The starting design was a nanobody against the small ribosomal subunit protein uS15 from Spiroplasma. All structures and binding changes described here were computed, and none was observed in an experiment.

Target sequence: MDEKTYESLIKEFRLNDKDTGSTAVQIINLTRRILELTEHVKVQKKDVPAKRTLLKLVATRKTYLKYLKTQSLDKYSYEDLIKALGLKR

Starting nanobody, numbered sequentially and not by an antibody scheme: EVQLQASGGGLVQAGGSLRLSCAASRSISSFSFMGWYRQAPGKQRELVASINDNGRAGYPDSVKGRFAISRDNAENTVYLQMNSLKPEDTAVYYCNTITRSGKGFWGQGTQVTVSS

Predicted starting complex, target first:
Amino acid sequence: MDEKTYESLIKEFRLNDKDTGSTAVQIINLTRRILELTEHVKVQKKDVPAKRTLLKLVATRKTYLKYLKTQSLDKYSYEDLIKALGLKR
Amino acid sequence: EVQLQASGGGLVQAGGSLRLSCAASRSISSFSFMGWYRQAPGKQRELVASINDNGRAGYPDSVKGRFAISRDNAENTVYLQMNSLKPEDTAVYYCNTITRSGKGFWGQGTQVTVSS
């Protein structure tokens, strides 16, 4: 995920200009790290610690997605975020 | 918190070489890995080199054999040696790290331009 895409996603899904830690912002940050680490493990297939970290990040994002799905938000829906990130239901 | 400073970009003729540097504000021995990415205009950012915490390097096929990543723990710096450069290698190059806790940090980009 490049910087331009990241900034666009944050602007769309942050609760306000000072939001650095809401659930959606955390999901975006996790998704960026997951994509970066996925590329690393593609070229470092024997890096078991990196694969373990990748699995932890995916599990953490799943927990945050589950929580966000239960929320009633004014600015965006859960569906808006997963579509923007290219995630499956 | 980690700050990364990428440098060493410039203009070079096809077939030439260039070495990029990524200086870290903390000991690089504490990172899970460090990587170099590039982004050409209108294209997605792509990984071109990674080095893990035991010094093992990895590359995609597009640069394998031409690029070499290395690290210097004493200088807290990771290098990207780029040889046999092609016009297709023209891009902004970024370094990044993911720490052992899974936090990611990016450096500022450095422009590499390969002519003709």

The nanobody sat against a largely helical surface, with its framework supplying much of the contact. Framework Trp106 lay on target Arg32 and Glu36 and hydrogen-bonded to the latter, while Tyr37 bonded to the Glu36 backbone. The binder's Gln39 and Arg45 met target Asp2, and its Leu47 rested on target Glu39 and Val43.

Among the binder's loops, Phe33 in CDR1 covered target Leu37 and His40, and Ile98 in CDR3 also leaned on Leu37. In CDR2, Ser50 hydrogen-bonded to target His40 and the backbone of Arg56 to target Gln44. Each mutant was compared with the parent, meaning the best design up to that point.

The first mutant had serine in place of Gly58 in CDR2 and arginine in place of Lys103 in CDR3. The predicted effect on binding was unfavorable. In the parent, Gly58 had grazed target Val43 and Gln44, and Lys103 had grazed target Arg33. The mutant could not be placed with confidence, so its contacts offered no explanation, and the starting design remained the parent.

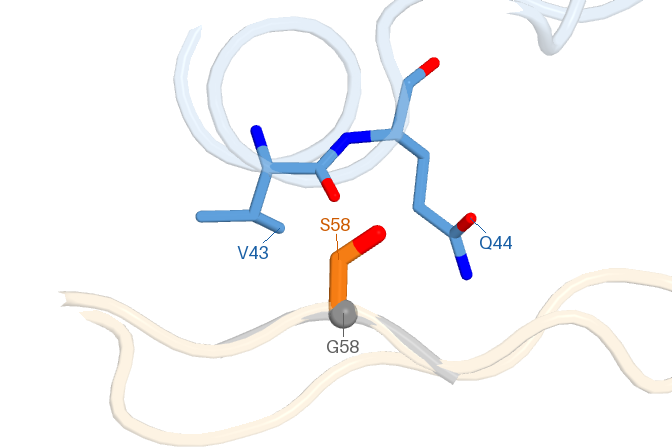
Serine in place of Gly58, overlaid on the parent's pose near target Val43 and Gln44, with the old side chain gray, the new one orange and target residues blue. The close-ups each come from a single predicted structure, whose polar contacts are dashed; only those that persist from model to model count as bonds in the text.

The next mutant put methionine in place of Ile98 and glutamate in place of Lys103, both in CDR3. Of parent and mutant, the better predicted binder was the mutant. Methionine kept the contact with target Leu37, and glutamate, like lysine, only brushed target Arg33. The gains lay nearby, where the backbones of binder Arg100 and Ser101 formed hydrogen bonds to target Thr53 and Arg33, respectively. A flexible hydrophobic side chain and a negative charge near the arginine may have helped the loop settle, though neither edit was tested alone. Both were carried forward.

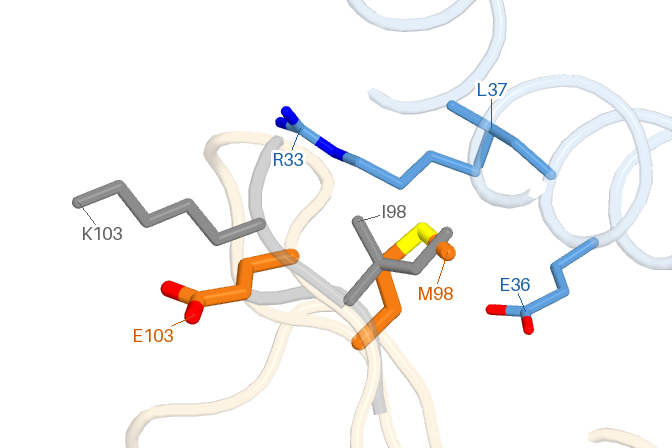
Methionine in place of Ile98 and glutamate in place of Lys103, with target Arg33, Glu36 and Leu37.

With asparagine in place of Ser50 and leucine in place of Gly58, predicted affinity was far lower than the parent's. Ser50 had been bonding to target His40 and, through its backbone, to Gln44, with Gly58 lying lightly against the same stretch. No reliable pose emerged. Both edits added bulk to CDR2, which suggested crowding.

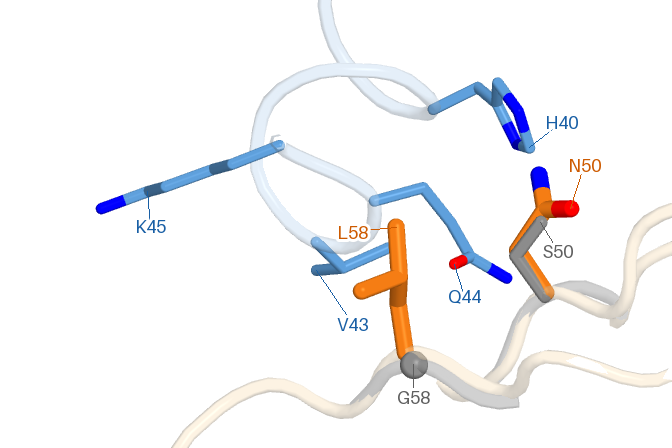
Asparagine in place of Ser50 and leucine in place of Gly58, overlaid on the parent's pose near target His40, Val43 and Gln44.

Carrying tyrosine in place of Arg56 and leucine in place of Gly58, the nanobody was expected to bind far worse than the parent. Its position on the target was uncertain. Arg56 had held target Gln44 through its backbone, which tyrosine could in principle also do, so suspicion fell on the recurring loss of the small, flexible glycine.

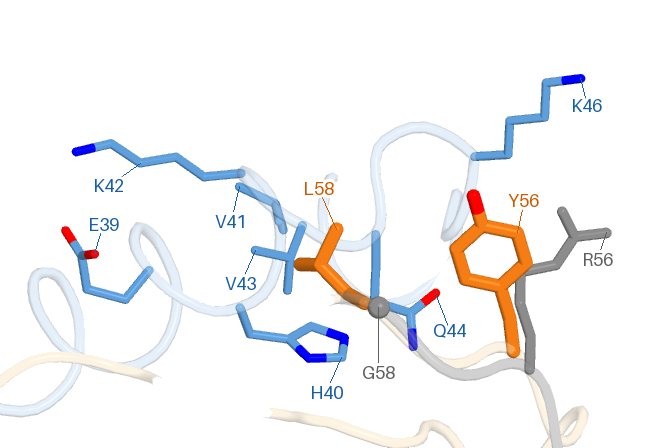
Tyrosine in place of Arg56 and leucine in place of Gly58, overlaid on the parent's pose beside the target stretch from Glu39 to Gln44.

Tyrosine in place of both Ser50 and Asn96 had a strongly unfavorable computed effect. Asn96, in CDR3, had only skimmed target Glu36, whereas Ser50 had bonded to target His40 and Gln44. Two large rings may not have fitted where small polar groups had sat, but there was no trustworthy pose to confirm this.

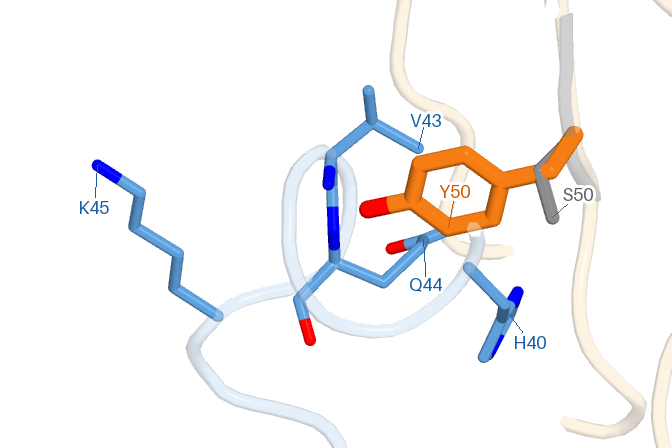
Tyrosine in place of Ser50, overlaid on the parent's pose near target His40, Val43 and Gln44.

Between the parent and a mutant with aspartate in place of Ser50 and leucine in place of Arg56, the predictions favored the parent by a wide margin. Both original residues had bonded to target Gln44, and the mutant found no well-defined placement. Although aspartate can accept hydrogen bonds, its larger, charged group may have been a poor substitute for the serine hydroxyl at target His40.

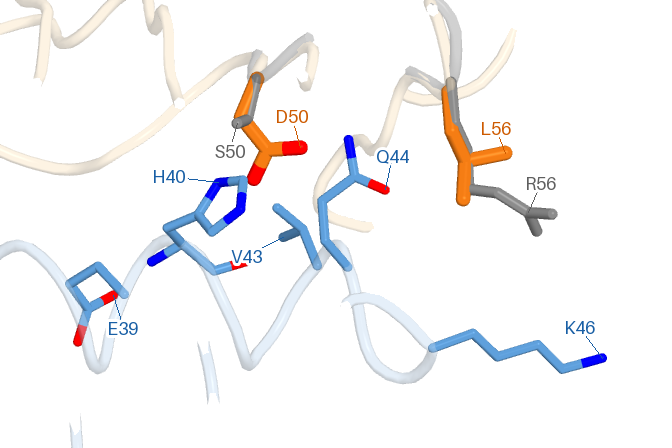
Aspartate in place of Ser50 and leucine in place of Arg56, overlaid on the parent's pose near target His40, Gln44 and Lys46.

For methionine in place of Arg56 with tyrosine in place of Ser101, modelled affinity was much lower. The parent had used only the backbones of these residues for hydrogen bonding, to target Gln44 and Arg33, respectively. Those contacts did not explain the loss, and the mutant's own pose was too uncertain to interpret.

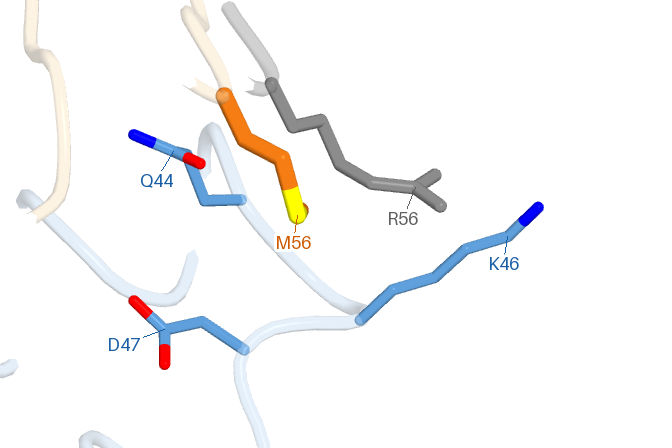
Methionine in place of Arg56, with target Gln44, Lys46 and Asp47.

Given asparagine in place of Ser50 and serine in place of Arg56, the nanobody was predicted to bind much more weakly. It had no dependable pose in which to trace the parent's bonds to target His40 and Gln44. Every replacement of Ser50 had now accompanied a large loss, consistent with a tight site, although each had come with a second edit.

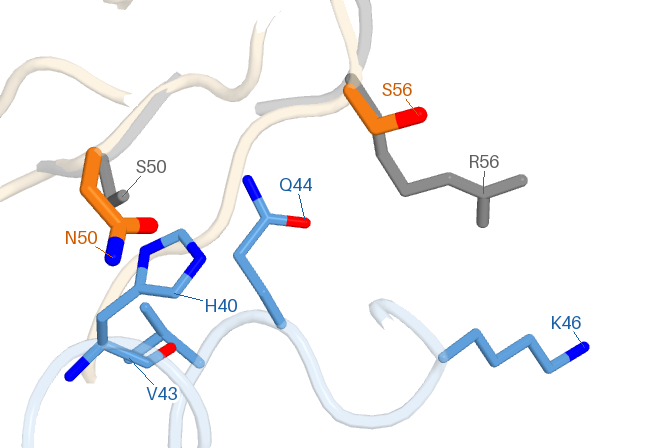
Asparagine in place of Ser50 and serine in place of Arg56, overlaid on the parent's pose near target His40, Val43, Gln44 and Lys46.

Serine in place of Phe33 together with isoleucine in place of Gly102 was computed to be very unfavorable, and the binding geometry was left unresolved. One edit removed the ring covering target Leu37 and His40. The other put a branched side chain on a CDR3 residue whose backbone had bonded to target Arg33. Either lost hydrophobic contact or a constrained loop could have been responsible.

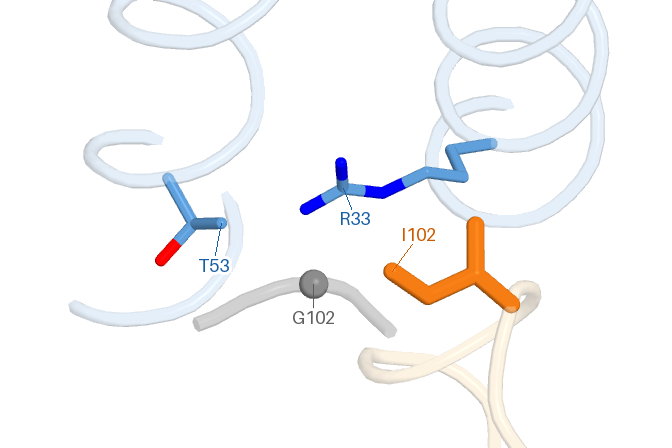
Isoleucine in place of Gly102, overlaid on the parent's pose near target Arg33 and Thr53.

Another mutant had valine in place of Ile51 in CDR2 and aspartate in place of Ser101 in CDR3. Neither it nor the parent was clearly the better predicted binder. Valine remained at the fringe of target Gln44, and aspartate preserved the backbone bond to target Arg33. The added negative charge brought no evident benefit, and the parent was retained.

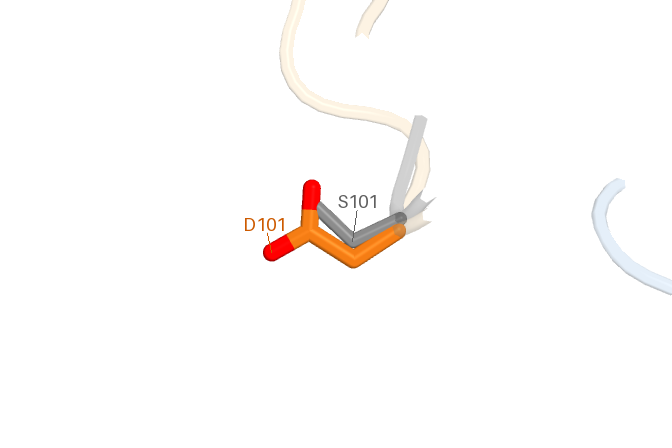
Aspartate in place of Ser101, with no target residue close enough to be drawn.

With leucine in place of Ser32 in CDR1 and serine in place of Gly104 in CDR3, predicted affinity was higher. Ser32 had made no lasting contact, but leucine reached target Pro49, Ala50 and Thr53, a small patch suited to a nonpolar side chain. Gly104 had hardly met target Glu36, whereas serine hydrogen-bonded to it and lay against target Arg33. These gains apparently outweighed the loss of binder Leu47's contact with target Val43 and of binder Ser101's backbone bond to Arg33. This mutant became the parent.

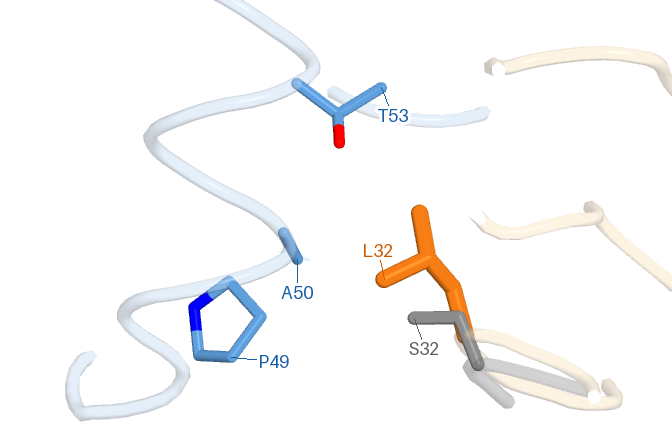
Leucine in place of Ser32, with target Pro49, Ala50 and Thr53.

Bearing tyrosine in place of Asn52 and phenylalanine in place of Gly58, the nanobody was expected to bind far worse than its new parent. Asn52, in CDR2, had sat loosely by target His40, Gln44 and Asp47, and Gly58 by Val43 and Gln44. No convincing pose was found, so such light contacts may not have meant room for aromatic rings.

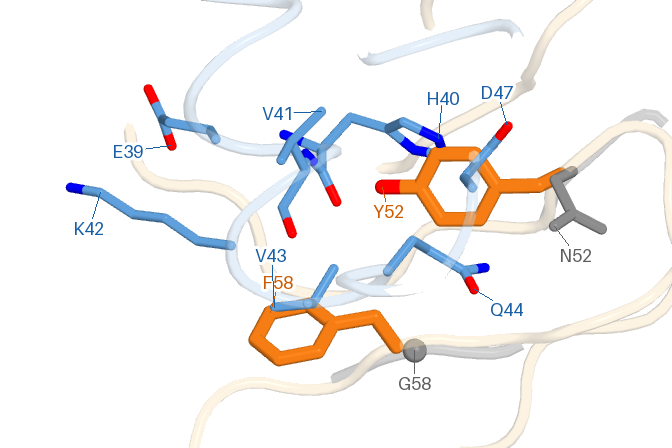
Tyrosine in place of Asn52 and phenylalanine in place of Gly58, overlaid on the parent's pose near target His40, Val43, Gln44 and Asp47.

Histidine in place of Asn52 with threonine in place of Arg56 had a markedly unfavorable predicted effect. Both edits lay beside target Gln44, which Asn52 had skirted and the Arg56 backbone had bonded. The mutant could not be positioned reliably. Even a smaller, polar ring at position 52 may have been too much, though the threonine could also have contributed.

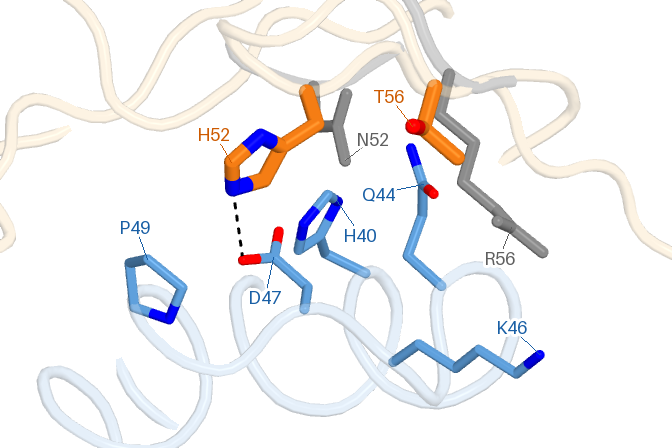
Histidine in place of Asn52 and threonine in place of Arg56, with target His40, Gln44, Lys46 and Asp47.

Methionine in place of Leu32 and phenylalanine in place of Met98 gave a mutant that the predictions could not separate from the parent. Methionine kept target Ala50 and Thr53 but lost Pro49, while phenylalanine covered target Arg33 and Leu37 as Met98 had. Binder Arg100 also lost its backbone bond to Thr53. Both sites seemed to accept more than one hydrophobic shape, but the edits were not kept.

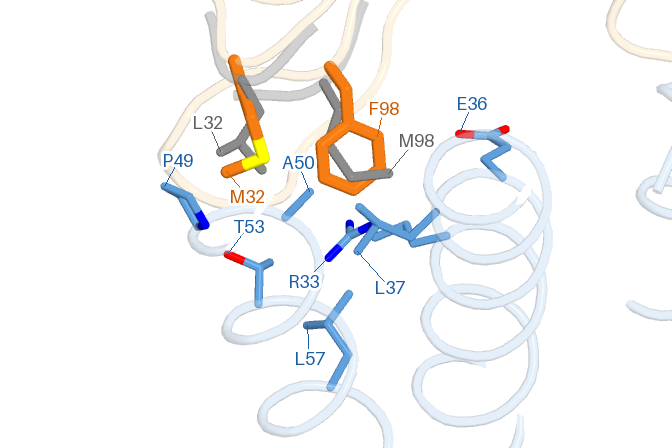
Methionine in place of Leu32 and phenylalanine in place of Met98, with target Arg33, Leu37, Pro49, Ala50 and Thr53.

For histidine in place of Asn52 and arginine in place of Tyr59, both in CDR2, computed affinity was far lower, and no clear pose resulted. Tyr59 had made only glancing contact with target Val43. The return of a ring at position 52 again suggested limited space by target His40, Gln44 and Asp47, without ruling out harm from the arginine.

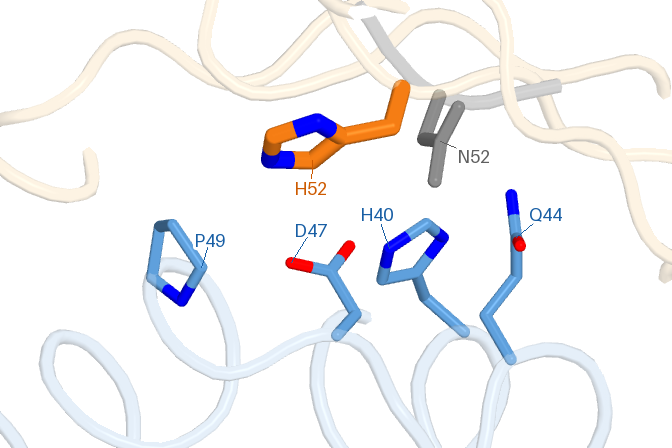
Histidine in place of Asn52, with target His40, Gln44, Asp47 and Pro49.

Carrying histidine in place of Tyr59 and alanine in place of Ser104, the nanobody was predicted to bind worse than the parent. Histidine stayed marginal to target Val43, and binder Leu47 regained its contact there. Alanine, lacking a hydroxyl, lost the bond to target Glu36 and most of the contact with Arg33. That was the likeliest cause, and the parent stood.

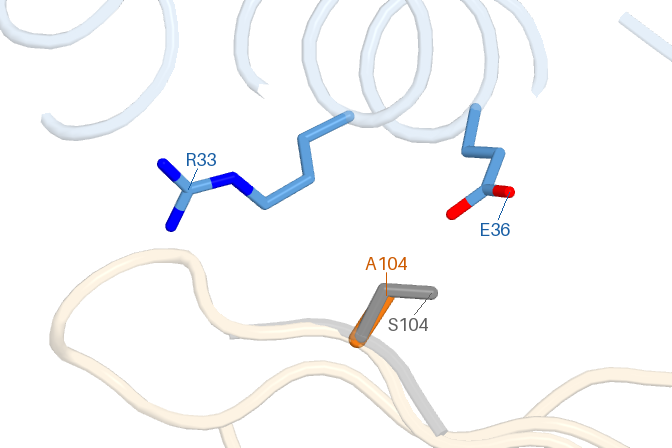
Alanine in place of Ser104, with target Arg33 and Glu36.

Asparagine in place of Arg56 and proline in place of Ala57 were together about neutral for modelled binding. Asparagine maintained the backbone bond to target Gln44, and proline stayed at that residue's edge, while binder Asp53 came close to the like-charged target Asp47. The edits were not kept, but they suggested that arginine itself was dispensable and that its loss alone did not explain the earlier setbacks.

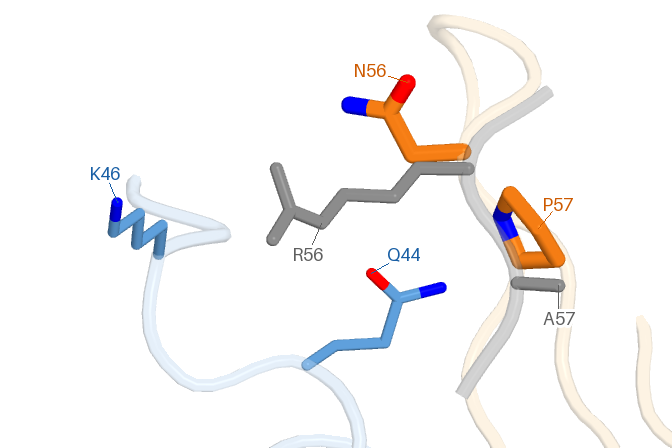
Asparagine in place of Arg56 and proline in place of Ala57, with target Gln44 and Lys46.

A further mutant put tyrosine in place of Phe33 and valine in place of Ala57. Of the two designs, the mutant was the better predicted binder. Tyrosine preserved the aromatic cover over target Leu37 and His40, and valine touched target Gln44 as lightly as alanine had. Binder Ser50 gained a side-chain hydrogen bond to Gln44, perhaps through a small shift in seating, which could not be assigned to either edit. Both were kept.

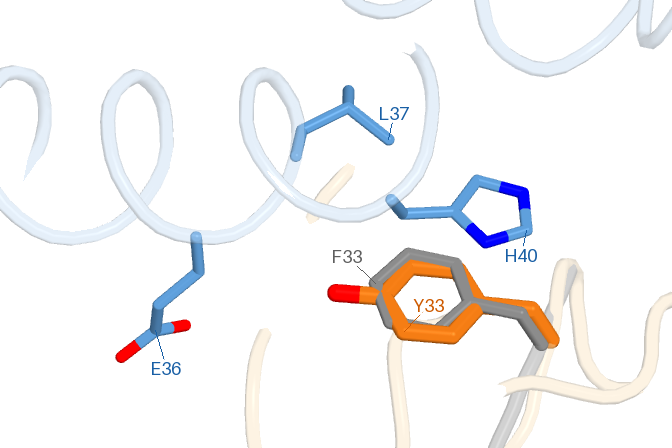
Tyrosine in place of Phe33, with target Glu36, Leu37 and His40.

That mutant was the best design overall, differing from the start at Leu32, Tyr33, Val57, Met98, Glu103 and Ser104. It was predicted to bind far better than the starting nanobody, with moderate confidence in the interface.

Final sequence: EVQLQASGGGLVQAGGSLRLSCAASRSISSFLYMGWYRQAPGKQRELVASINDNGRVGYPDSVKGRFAISRDNAENTVYLQMNSLKPEDTAVYYCNTMTRSGESFWGQGTQVTVSS

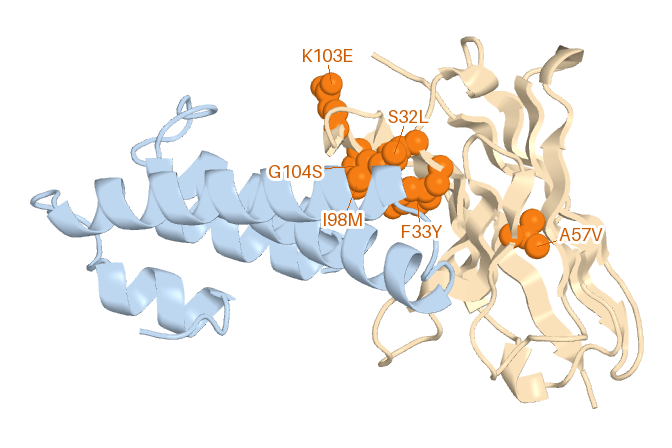
The whole final complex, with the target pale blue, the binder pale orange and side chains that differ from the start shown as orange spheres.

Taken together, the predictions favored hydrophobic cover over the target's helices, supported by compact hydrogen-bonding groups. That meant an aromatic residue at binder position 33 over target Leu37 and His40, methionine or phenylalanine at 98 against Arg33 and Leu37, and leucine or methionine at 32 on the patch around Ala50 and Thr53. Target Glu36 drew bonds from the binder's Ser104 and Trp106 and, at its backbone, from Tyr37. The CDR3 backbone held target Arg33 and Thr53, with glutamate at 103 nearby, while the framework held Asp2 and Glu39.

Around target His40 and Gln44, the predictions favored keeping the binder's small Ser50, Asn52 and Gly58, with Asn52 also bonding to target Asp47 in the final design. Position 56 appeared to serve largely through its backbone. The edits to avoid were added bulk at 50, 52 or 58 and removal of the ring at 33 or the hydroxyl at 104, bearing in mind that each of these was seen only alongside another edit.